# A minibinder for a cyanobacterial lysozyme, mutation by mutation

The target was a lysozyme from Cyanophyceae, possibly one domain of the full protein: MGYGHTGTVKSGMKITEAQAEQRLKRELKKFEIAVENALKTSVNDNQFSALVSFTFNLGSDNLRRSTLLQLLNNGKTQQAADEFLKWNQAGRQVLKGLTFRRQAERALFLGEDWRPFRDDNG

The starting design was a minibinder of 69 residues: MLSPERRAELRRQAREAEEFARRMRRRSRRARLGLVALVLAGPLDGDLSAEEIDRRAKAIVDRVDALAR

This is the structural model for those sequences.
């Protein structure tokens, strides 16, 4: 790497890592509220966190109209977990990166190790 | 010196950070790491490697754990 890793230092206002972290904290609160408002049943920490990640990525409208939420609110937790995998398209294209993210979210939802889905086993 | 408006904003940010830490502390460490890592990997930042995302997520979670103690 010929570049200095502190290249963003020359424009300290563009070092948004601190601002990005603050925005992340605000955005997470916003989507936590959205998920709580959509739920009609209790969920555990792992399930809640996976839903927040899903909603952060796909938006509250998509959560509310999802079969995932419908199944979860009716106590069909395993079936709801599998619904994550269906949300892997941008426009009309299945994107591999979205599939990996949904797999990680499903693993988190189930209390399983989500890290393998971030790393390619291939 | 900071203006009164800037001081108020900094206090608001500090309260948000404390509230965030309290909510995150209620989750297991695995759930906290997973959520933060997945959010960092989202549209906010497309250039970070998985290794860099993981390291940043760990740093954020570790700071939360330190505040909770």

The site on the target was mostly helical. It included a charge-rich stretch from Glu17 to Ile33, a segment from Asp45 to Asn57, and a region running from Arg101 to Arg118. The starting binder had three helices and no reliably predicted position on this surface.

Nothing here was tested in the lab; every structure and outcome is a model's prediction. Each mutant was built from, and compared with, the best design up to that point, called the incumbent.

## Across the binder's three helices

The first mutant changed phenylalanine 20 to leucine in the binder's first helix. With the starting design unplaced, Phe20 had no known partners. Predicted affinity went down. The mutant could not be placed either, so no contact explained the cost of trading an aromatic ring for a smaller, branched side chain.

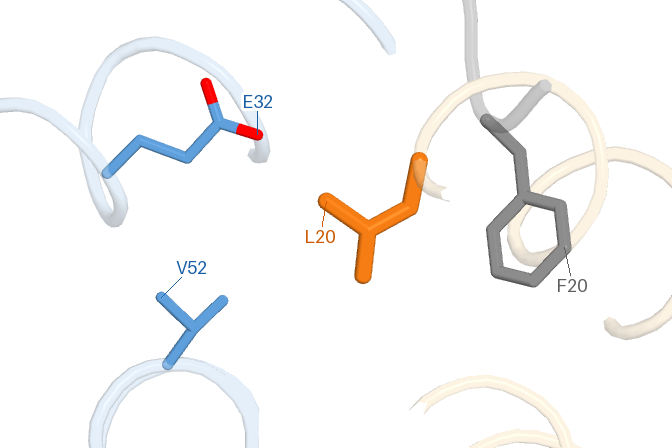
Phenylalanine 20 to leucine near the target's Glu32 and Val52, with the old binder laid onto the new pose, the old side chain gray, the new one orange and target residues blue. Each close-up shows one of several predicted models, with close polar atoms joined by dashes; the description keeps to bonds found in a majority of the models.

The next combined phenylalanine 20 to methionine, arginine 27 to histidine in the following loop, and leucine 35 to isoleucine in the second helix. None of the old residues had dependable contacts. The complex was predicted to bind less tightly than the incumbent's. Its arrangement remained uncertain, and the loss could not be assigned to any one mutation.

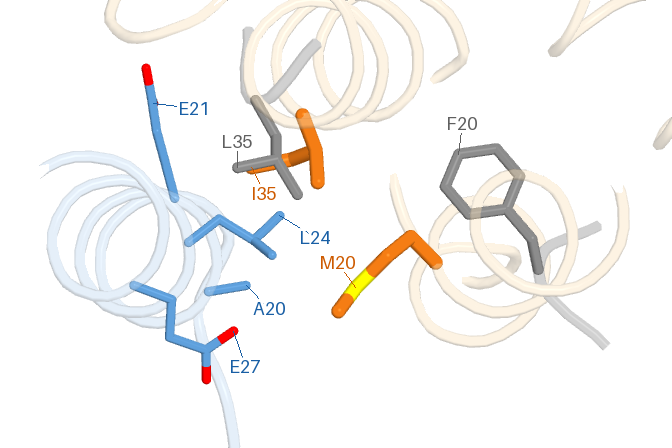
Leucine 35 to isoleucine and phenylalanine 20 to methionine with the target's Ala20, Glu21, Leu24 and Glu27, the old binder laid onto the new pose.

In the binder's third helix came alanine 50 to glutamine, again at a position with no established partner. The predicted direction for binding was downward. The longer, polar side chain brought no trustworthy pose, leaving the reason unknown.

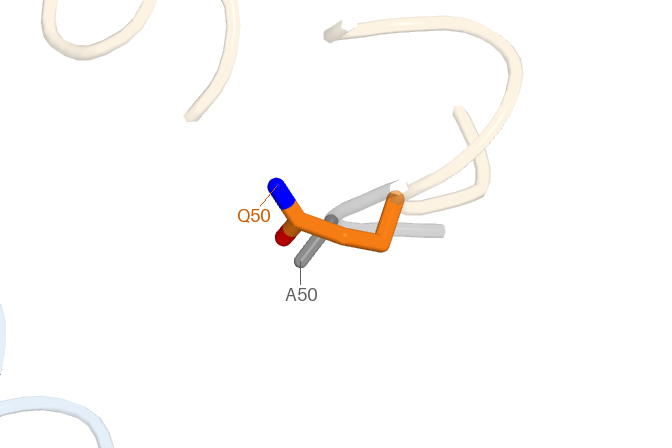
Alanine 50 to glutamine, with the old binder laid onto the new pose and no target residue near enough to draw.

## The middle of the binder's second helix

Alanine 37 to serine added a hydroxyl to a small side chain whose contacts were likewise unknown. The model suggested that this greatly enhanced recognition of the target. The binder now had a credible pose, with Ser37 resting against the target's Trp114. A small residue can let a helix lie close to a tryptophan ring, but that did not explain why serine beat alanine. This mutant became the incumbent.

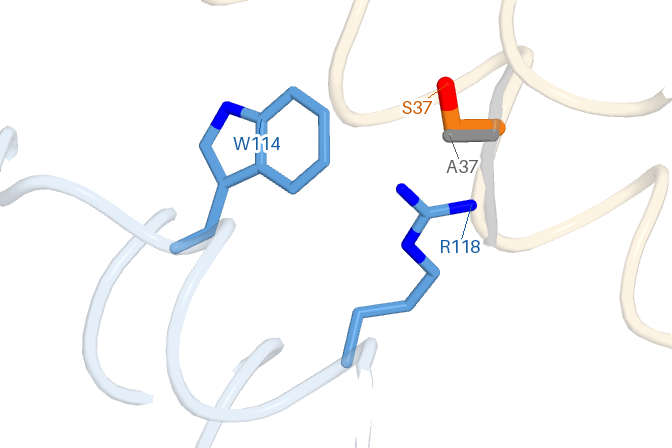
Alanine 37 to serine beside the target's Trp114 and Arg118.

Two positions along, the mutation was valine 39 to tyrosine. Val39 had nestled against the target's Leu24, Leu28 and Phe56. Predicted affinity rose sharply. Tyr39 kept those partners and also reached the target's Glu27. Elsewhere, the binder's Gln13 and Glu16 picked up the target's Gln22 and Arg26, while its Phe20 let go of Leu28. The ring probably covered the hydrophobic patch more fully, with a hydroxyl suited to the polar rim. Tyr39 joined Ser37 in the incumbent.

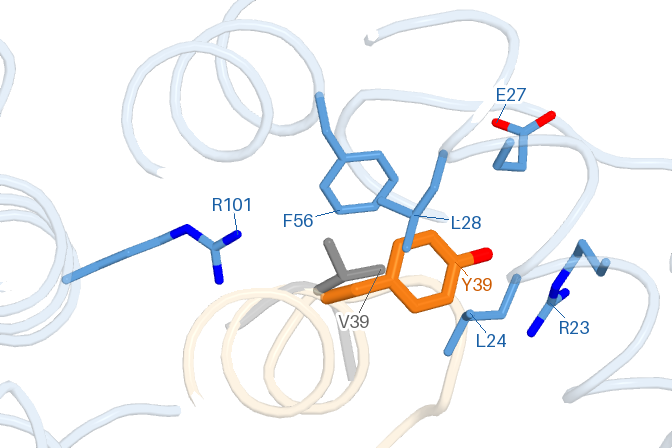
Valine 39 to tyrosine among the target's Leu24, Glu27, Leu28 and Phe56.

## Around the target's Glu17, Lys25 and Arg101

Phenylalanine 20 to methionine was then tried alone. In the incumbent, the binder's Phe20 lay against the target's Leu24 and Lys25. This complex was computed to bind far less tightly, and the binder no longer had a dependable position. A flat, rigid ring may have covered the leucine and the lysine's hydrocarbon stem better than flexible methionine could, in keeping with the earlier preference for phenylalanine over leucine.

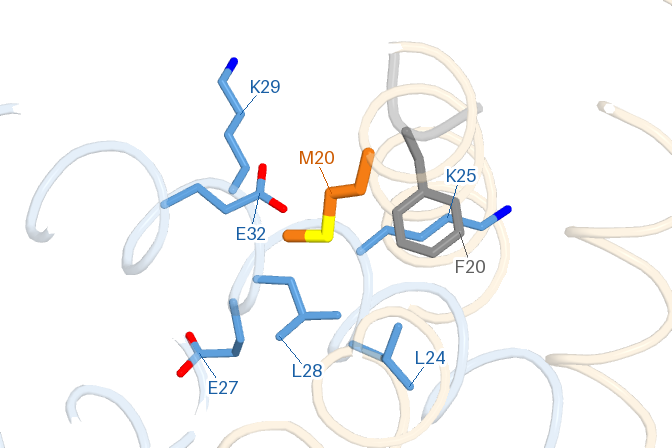
Phenylalanine 20 to methionine, laid onto the earlier design's pose, near the target's Leu24, Lys25 and Leu28.

Glutamate 52 to isoleucine removed a negative charge from the binder's third helix, where it had sat close to the target's similarly charged Glu17. Predicted binding moved steeply downward. Ile52 found no lasting partner and the binder shifted. It lost the contact from its Gln13 to the target's Gln22, the salt bridge from its Glu19 to Lys29, and the backbone hydrogen bond from its Arg30 to Trp114. Relieving repulsion should ordinarily help, so the local contact did not explain this. Perhaps glutamate supported the binder's own helix.

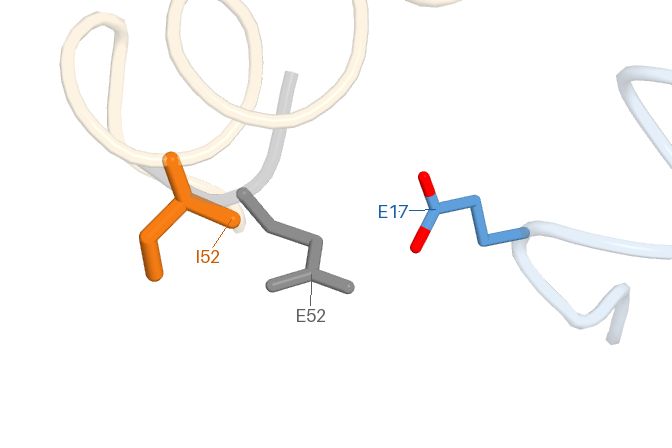
Glutamate 52 to isoleucine near the target's Glu17.

Alanine 41 to glutamate put an acid where the binder's second helix had only grazed the target's Arg101. According to the model, recognition suffered badly. There was no reliable pose, and so no evidence of a salt bridge. Glutamate may have been too large for the space, despite the opposite charge nearby.

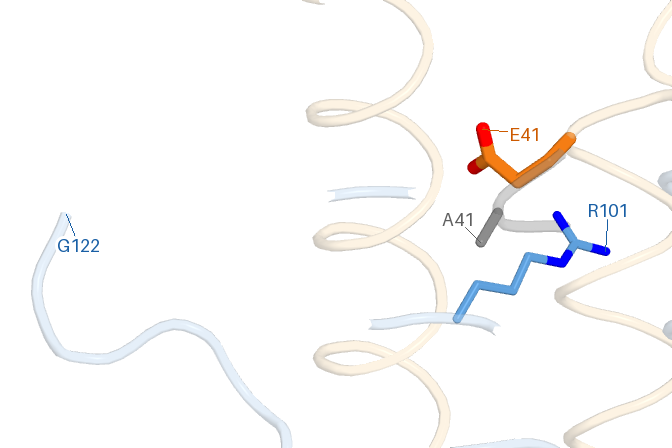
Alanine 41 to glutamate near the target's Arg101 and Gly122.

## The edges of the interface

One mutant carried arginine 26 to alanine, serine 28 to proline and arginine 63 to lysine. The binder's Arg26, in the first helix, had brushed the target's Asp45 and Phe48, and Ser28, in the loop, had brushed Asn46. Arg63, in the third helix, had formed a salt bridge with the target's Glu21. Predicted affinity fell.

Ala26 only skimmed the target's Asp45, while Pro28 pressed against it. Lys63 kept the salt bridge but sat near the target's positive Lys25. The binder's first helix gained contacts with the target's Leu28 and Lys29 and lost one with Gln22, while its Leu35 and Tyr39 lost Leu28 and Glu27, respectively. Repulsion or a stiffer loop could have contributed, but the mutations were not separated.

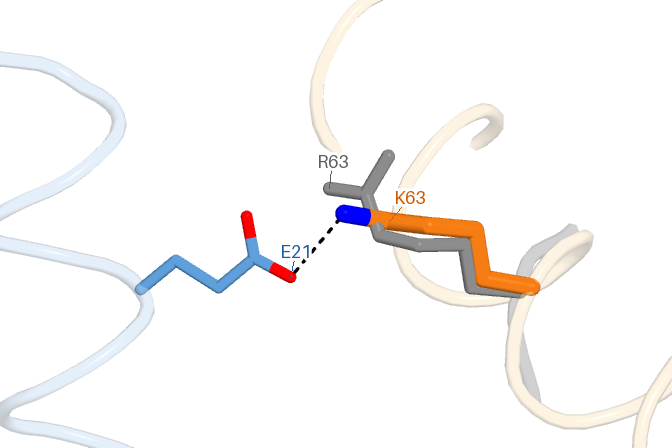
Arginine 63 to lysine beside the target's Glu21.

Another brought together alanine 17 to asparagine, arginine 30 to glutamine and leucine 35 to valine. In the first helix, Ala17 had hardly reached the target's Lys25. In the second, Arg30 had hydrogen-bonded to the backbone of the target's Gly111, and had both leaned on Trp114 and made a backbone hydrogen bond to it. Leu35 had touched the target's Leu28, Ser49, Val52 and Ser53. The new complex was predicted to bind more tightly than the incumbent's.

Asn17 hydrogen-bonded to the target's Gln22 and Lys25, Gln30 bonded to the backbone of Glu112, and Val35 kept only Ser49 and Val52. In the binder's loop, Arg27 settled against the target's Asp45 and Phe48, and Ser28 gained a backbone hydrogen bond to Asp45. The new polar bonds and better-seated loop may have outweighed the lost packing, though no single mutation could be credited. All three were carried forward.

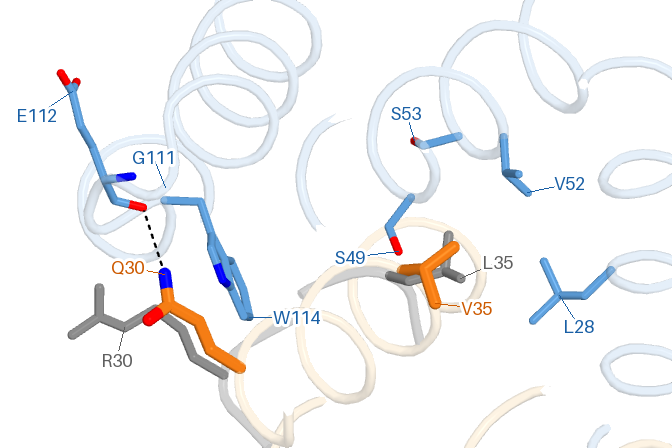
Leucine 35 to valine and arginine 30 to glutamine with the target's Leu28, Ser49, Val52, Ser53, Gly111, Glu112 and Trp114.

## The binder's Leu38 and Leu40

Leucine 38 to tyrosine altered a second-helix residue that had fitted against the target's Ser53 and Arg101, with a backbone hydrogen bond to the latter. The predicted change in binding was strongly downward. The model could no longer place the binder with confidence, perhaps because the long, rigid ring did not fit the space leucine had occupied.

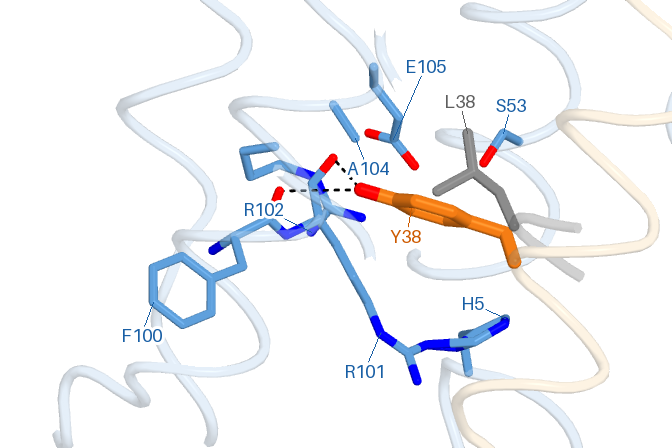
Leucine 38 to tyrosine among the target's Ser53, Phe100, Arg101, Ala104 and Glu105.

Leucine 40 to alanine trimmed a binder side chain that had rested on the target's Leu24. The model suggested that this severely hindered recognition. Ala40 kept no consistent contact with the target. Its methyl group was probably too short to cover Leu24, and the leucine may also have braced the binder's fold.

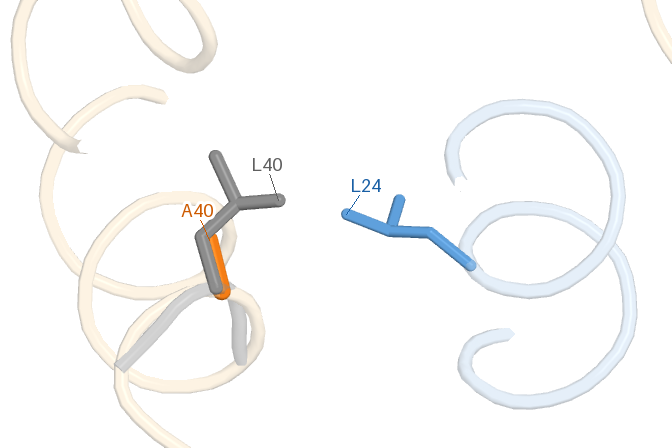
Leucine 40 to alanine opposite the target's Leu24.

Leucine 38 to arginine revisited the binder residue lying against the target's Ser53 and Arg101. Predicted affinity dropped steeply, and no dependable pose remained. A positive charge beside the target's Arg101 may have been unfavorable, but neutral tyrosine had also fared badly. The simpler inference was that this spot suited a compact, nonpolar side chain.

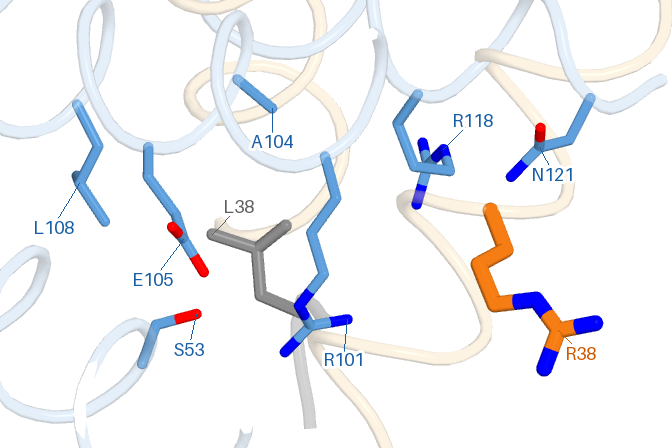
Leucine 38 to arginine, laid onto the earlier design's pose, near the target's Ser53, Arg101, Glu105 and Leu108.

## The binder's loops and their neighbors

Arginine 27 to valine came with leucine 33 to valine and isoleucine 60 to tryptophan. The binder's Arg27 had formed a salt bridge with the target's Glu32, hydrogen-bonded to Ser49 and lain against Asp45 and Phe48. Leu33, in the second helix, had just grazed the target's Trp114 and Arg115, and Ile60, in the third, had touched Glu21. The complex was expected to bind much less tightly than the incumbent's, and its arrangement became uncertain. Valine could not supply arginine's polar bonds, a plausible cause, although the other valine or the bulky tryptophan could also have been responsible.

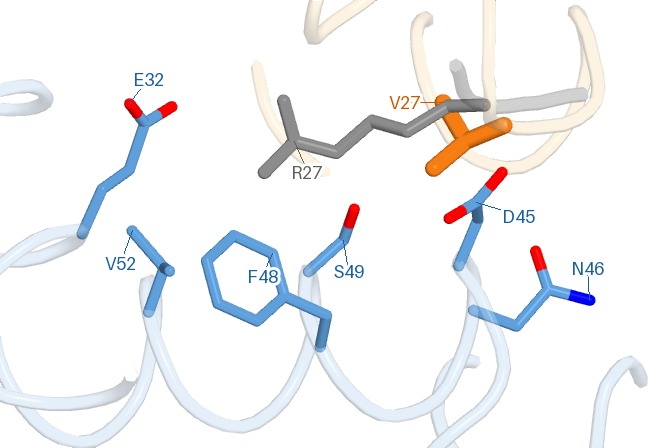
Arginine 27 to valine near the target's Glu32, Asp45, Phe48 and Ser49.

Glycine 34 to asparagine added a side chain where the binder's second helix had skimmed the target's Leu108 and Trp114. Computed binding headed sharply downward. Asn34 pressed on Leu108 and the binder moved, bringing its Leu38 against the target's Trp114. The binder's Arg23 lost its packing with the target's Glu32, Arg27 its hydrogen bond to Ser49, and Ala31 its contact with Asn46. Glycine had probably allowed a close approach that asparagine obstructed.

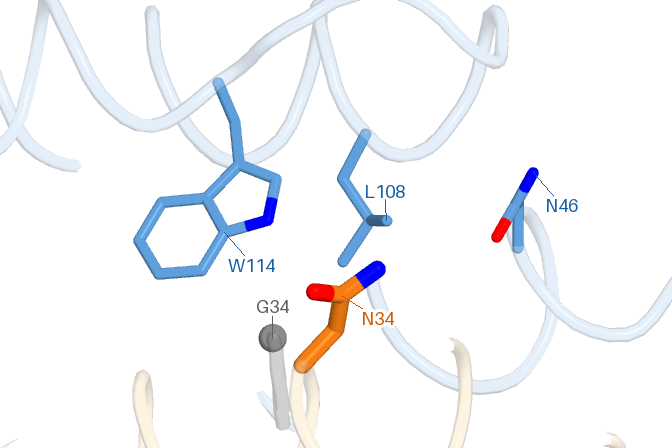
Glycine 34 to asparagine near the target's Asn46, Leu108 and Trp114.

Serine 37 to alanine, tyrosine 39 to lysine and leucine 44 to proline were made together. The binder's Ser37 had touched the target's Trp114, and Tyr39 had covered Leu24, Glu27, Leu28 and Phe56. Leu44, in the loop after the second helix, had leaned on the target's Tyr3. The model indicated much poorer recognition. Ala37 and Lys39 kept the same partners, and lysine even added a salt bridge to Glu27, while Pro44 lost hold of Tyr3. Placing a charge on a hydrophobic patch, constraining the loop or undoing the earlier serine mutation could each have been costly.

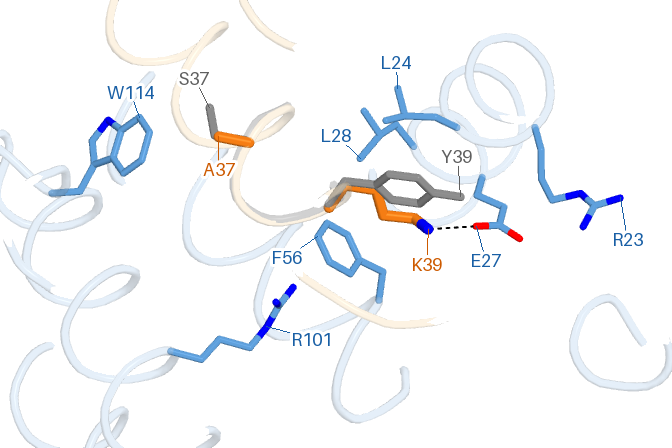
Tyrosine 39 to lysine and serine 37 to alanine with the target's Leu24, Glu27, Leu28, Phe56 and Trp114.

Aspartate 45 to phenylalanine changed a binder loop residue that had no persistent contact with the target. Predicted affinity declined, even though Phe45 reached the target's Ala20. The added contact did not account for that result. Aspartate may have suited the loop's shape, or the ring may have remained largely exposed to water.

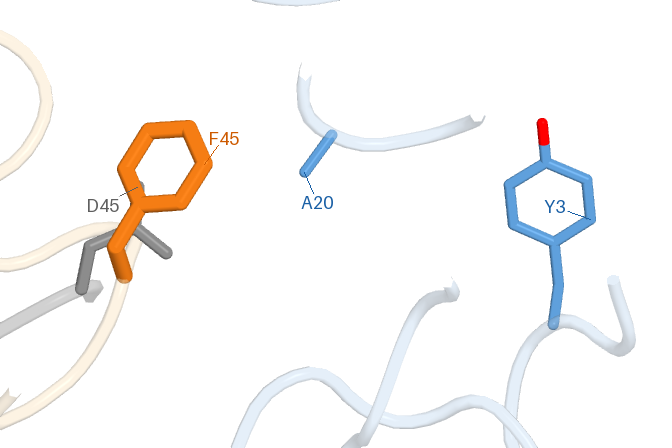
Aspartate 45 to phenylalanine near the target's Tyr3 and Ala20.

## What the target wanted

The best design carried Asn17, Gln30, Val35, Ser37 and Tyr39. It had a confidently modeled interface and was predicted to bind far better than the start.

Its sequence was: MLSPERRAELRRQARENEEFARRMRRRSRQARLGVVSLYLAGPLDGDLSAEEIDRRAKAIVDRVDALAR

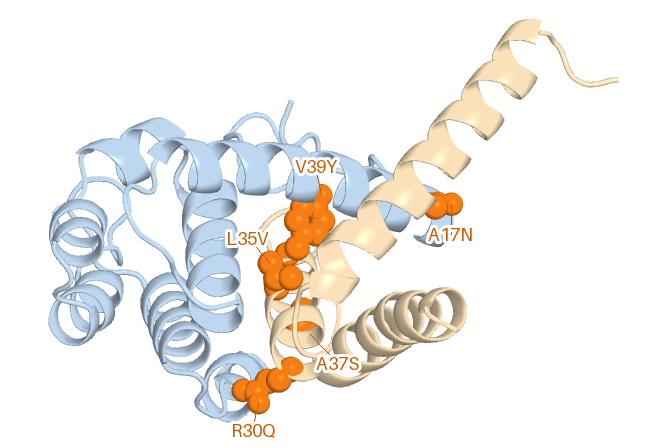
The final complex, with the target pale blue, the binder pale orange and the side chains that differ from the start shown as orange spheres.

The predictions favored an interface centered on the binder's second helix. They preferred tyrosine at 39 over the target's Leu24, Leu28 and Phe56, with Leu40 and the aromatic Phe20 also covering Leu24. Toward the target's Leu108 and Trp114 they favored small residues, glycine at 34 and serine at 37. Near its Arg101 they favored leucine at 38 and alanine at 41.

Around that core, the best design paired charges and hydrogen-bonding groups. The binder's Glu9 and Glu16 met the target's Arg26, Glu19 met Lys29, and Asp54 met Arg118. Its Arg23 and Arg27 met the target's Glu32, Arg55 and Arg56 met Glu17, and Arg63 met Glu21. None of these pairs was tested by a single mutation, and Asn17, Gln30 and Val35 were supported only as a set.

The predictions argued against enlarging binder positions 34, 38 and 41, shrinking Leu40, giving up the ring at 20, or making Glu52 or Asp45 hydrophobic. An extra contact or one less repulsion did not by itself improve predicted binding, and the favored designs were those that kept the second helix closely seated.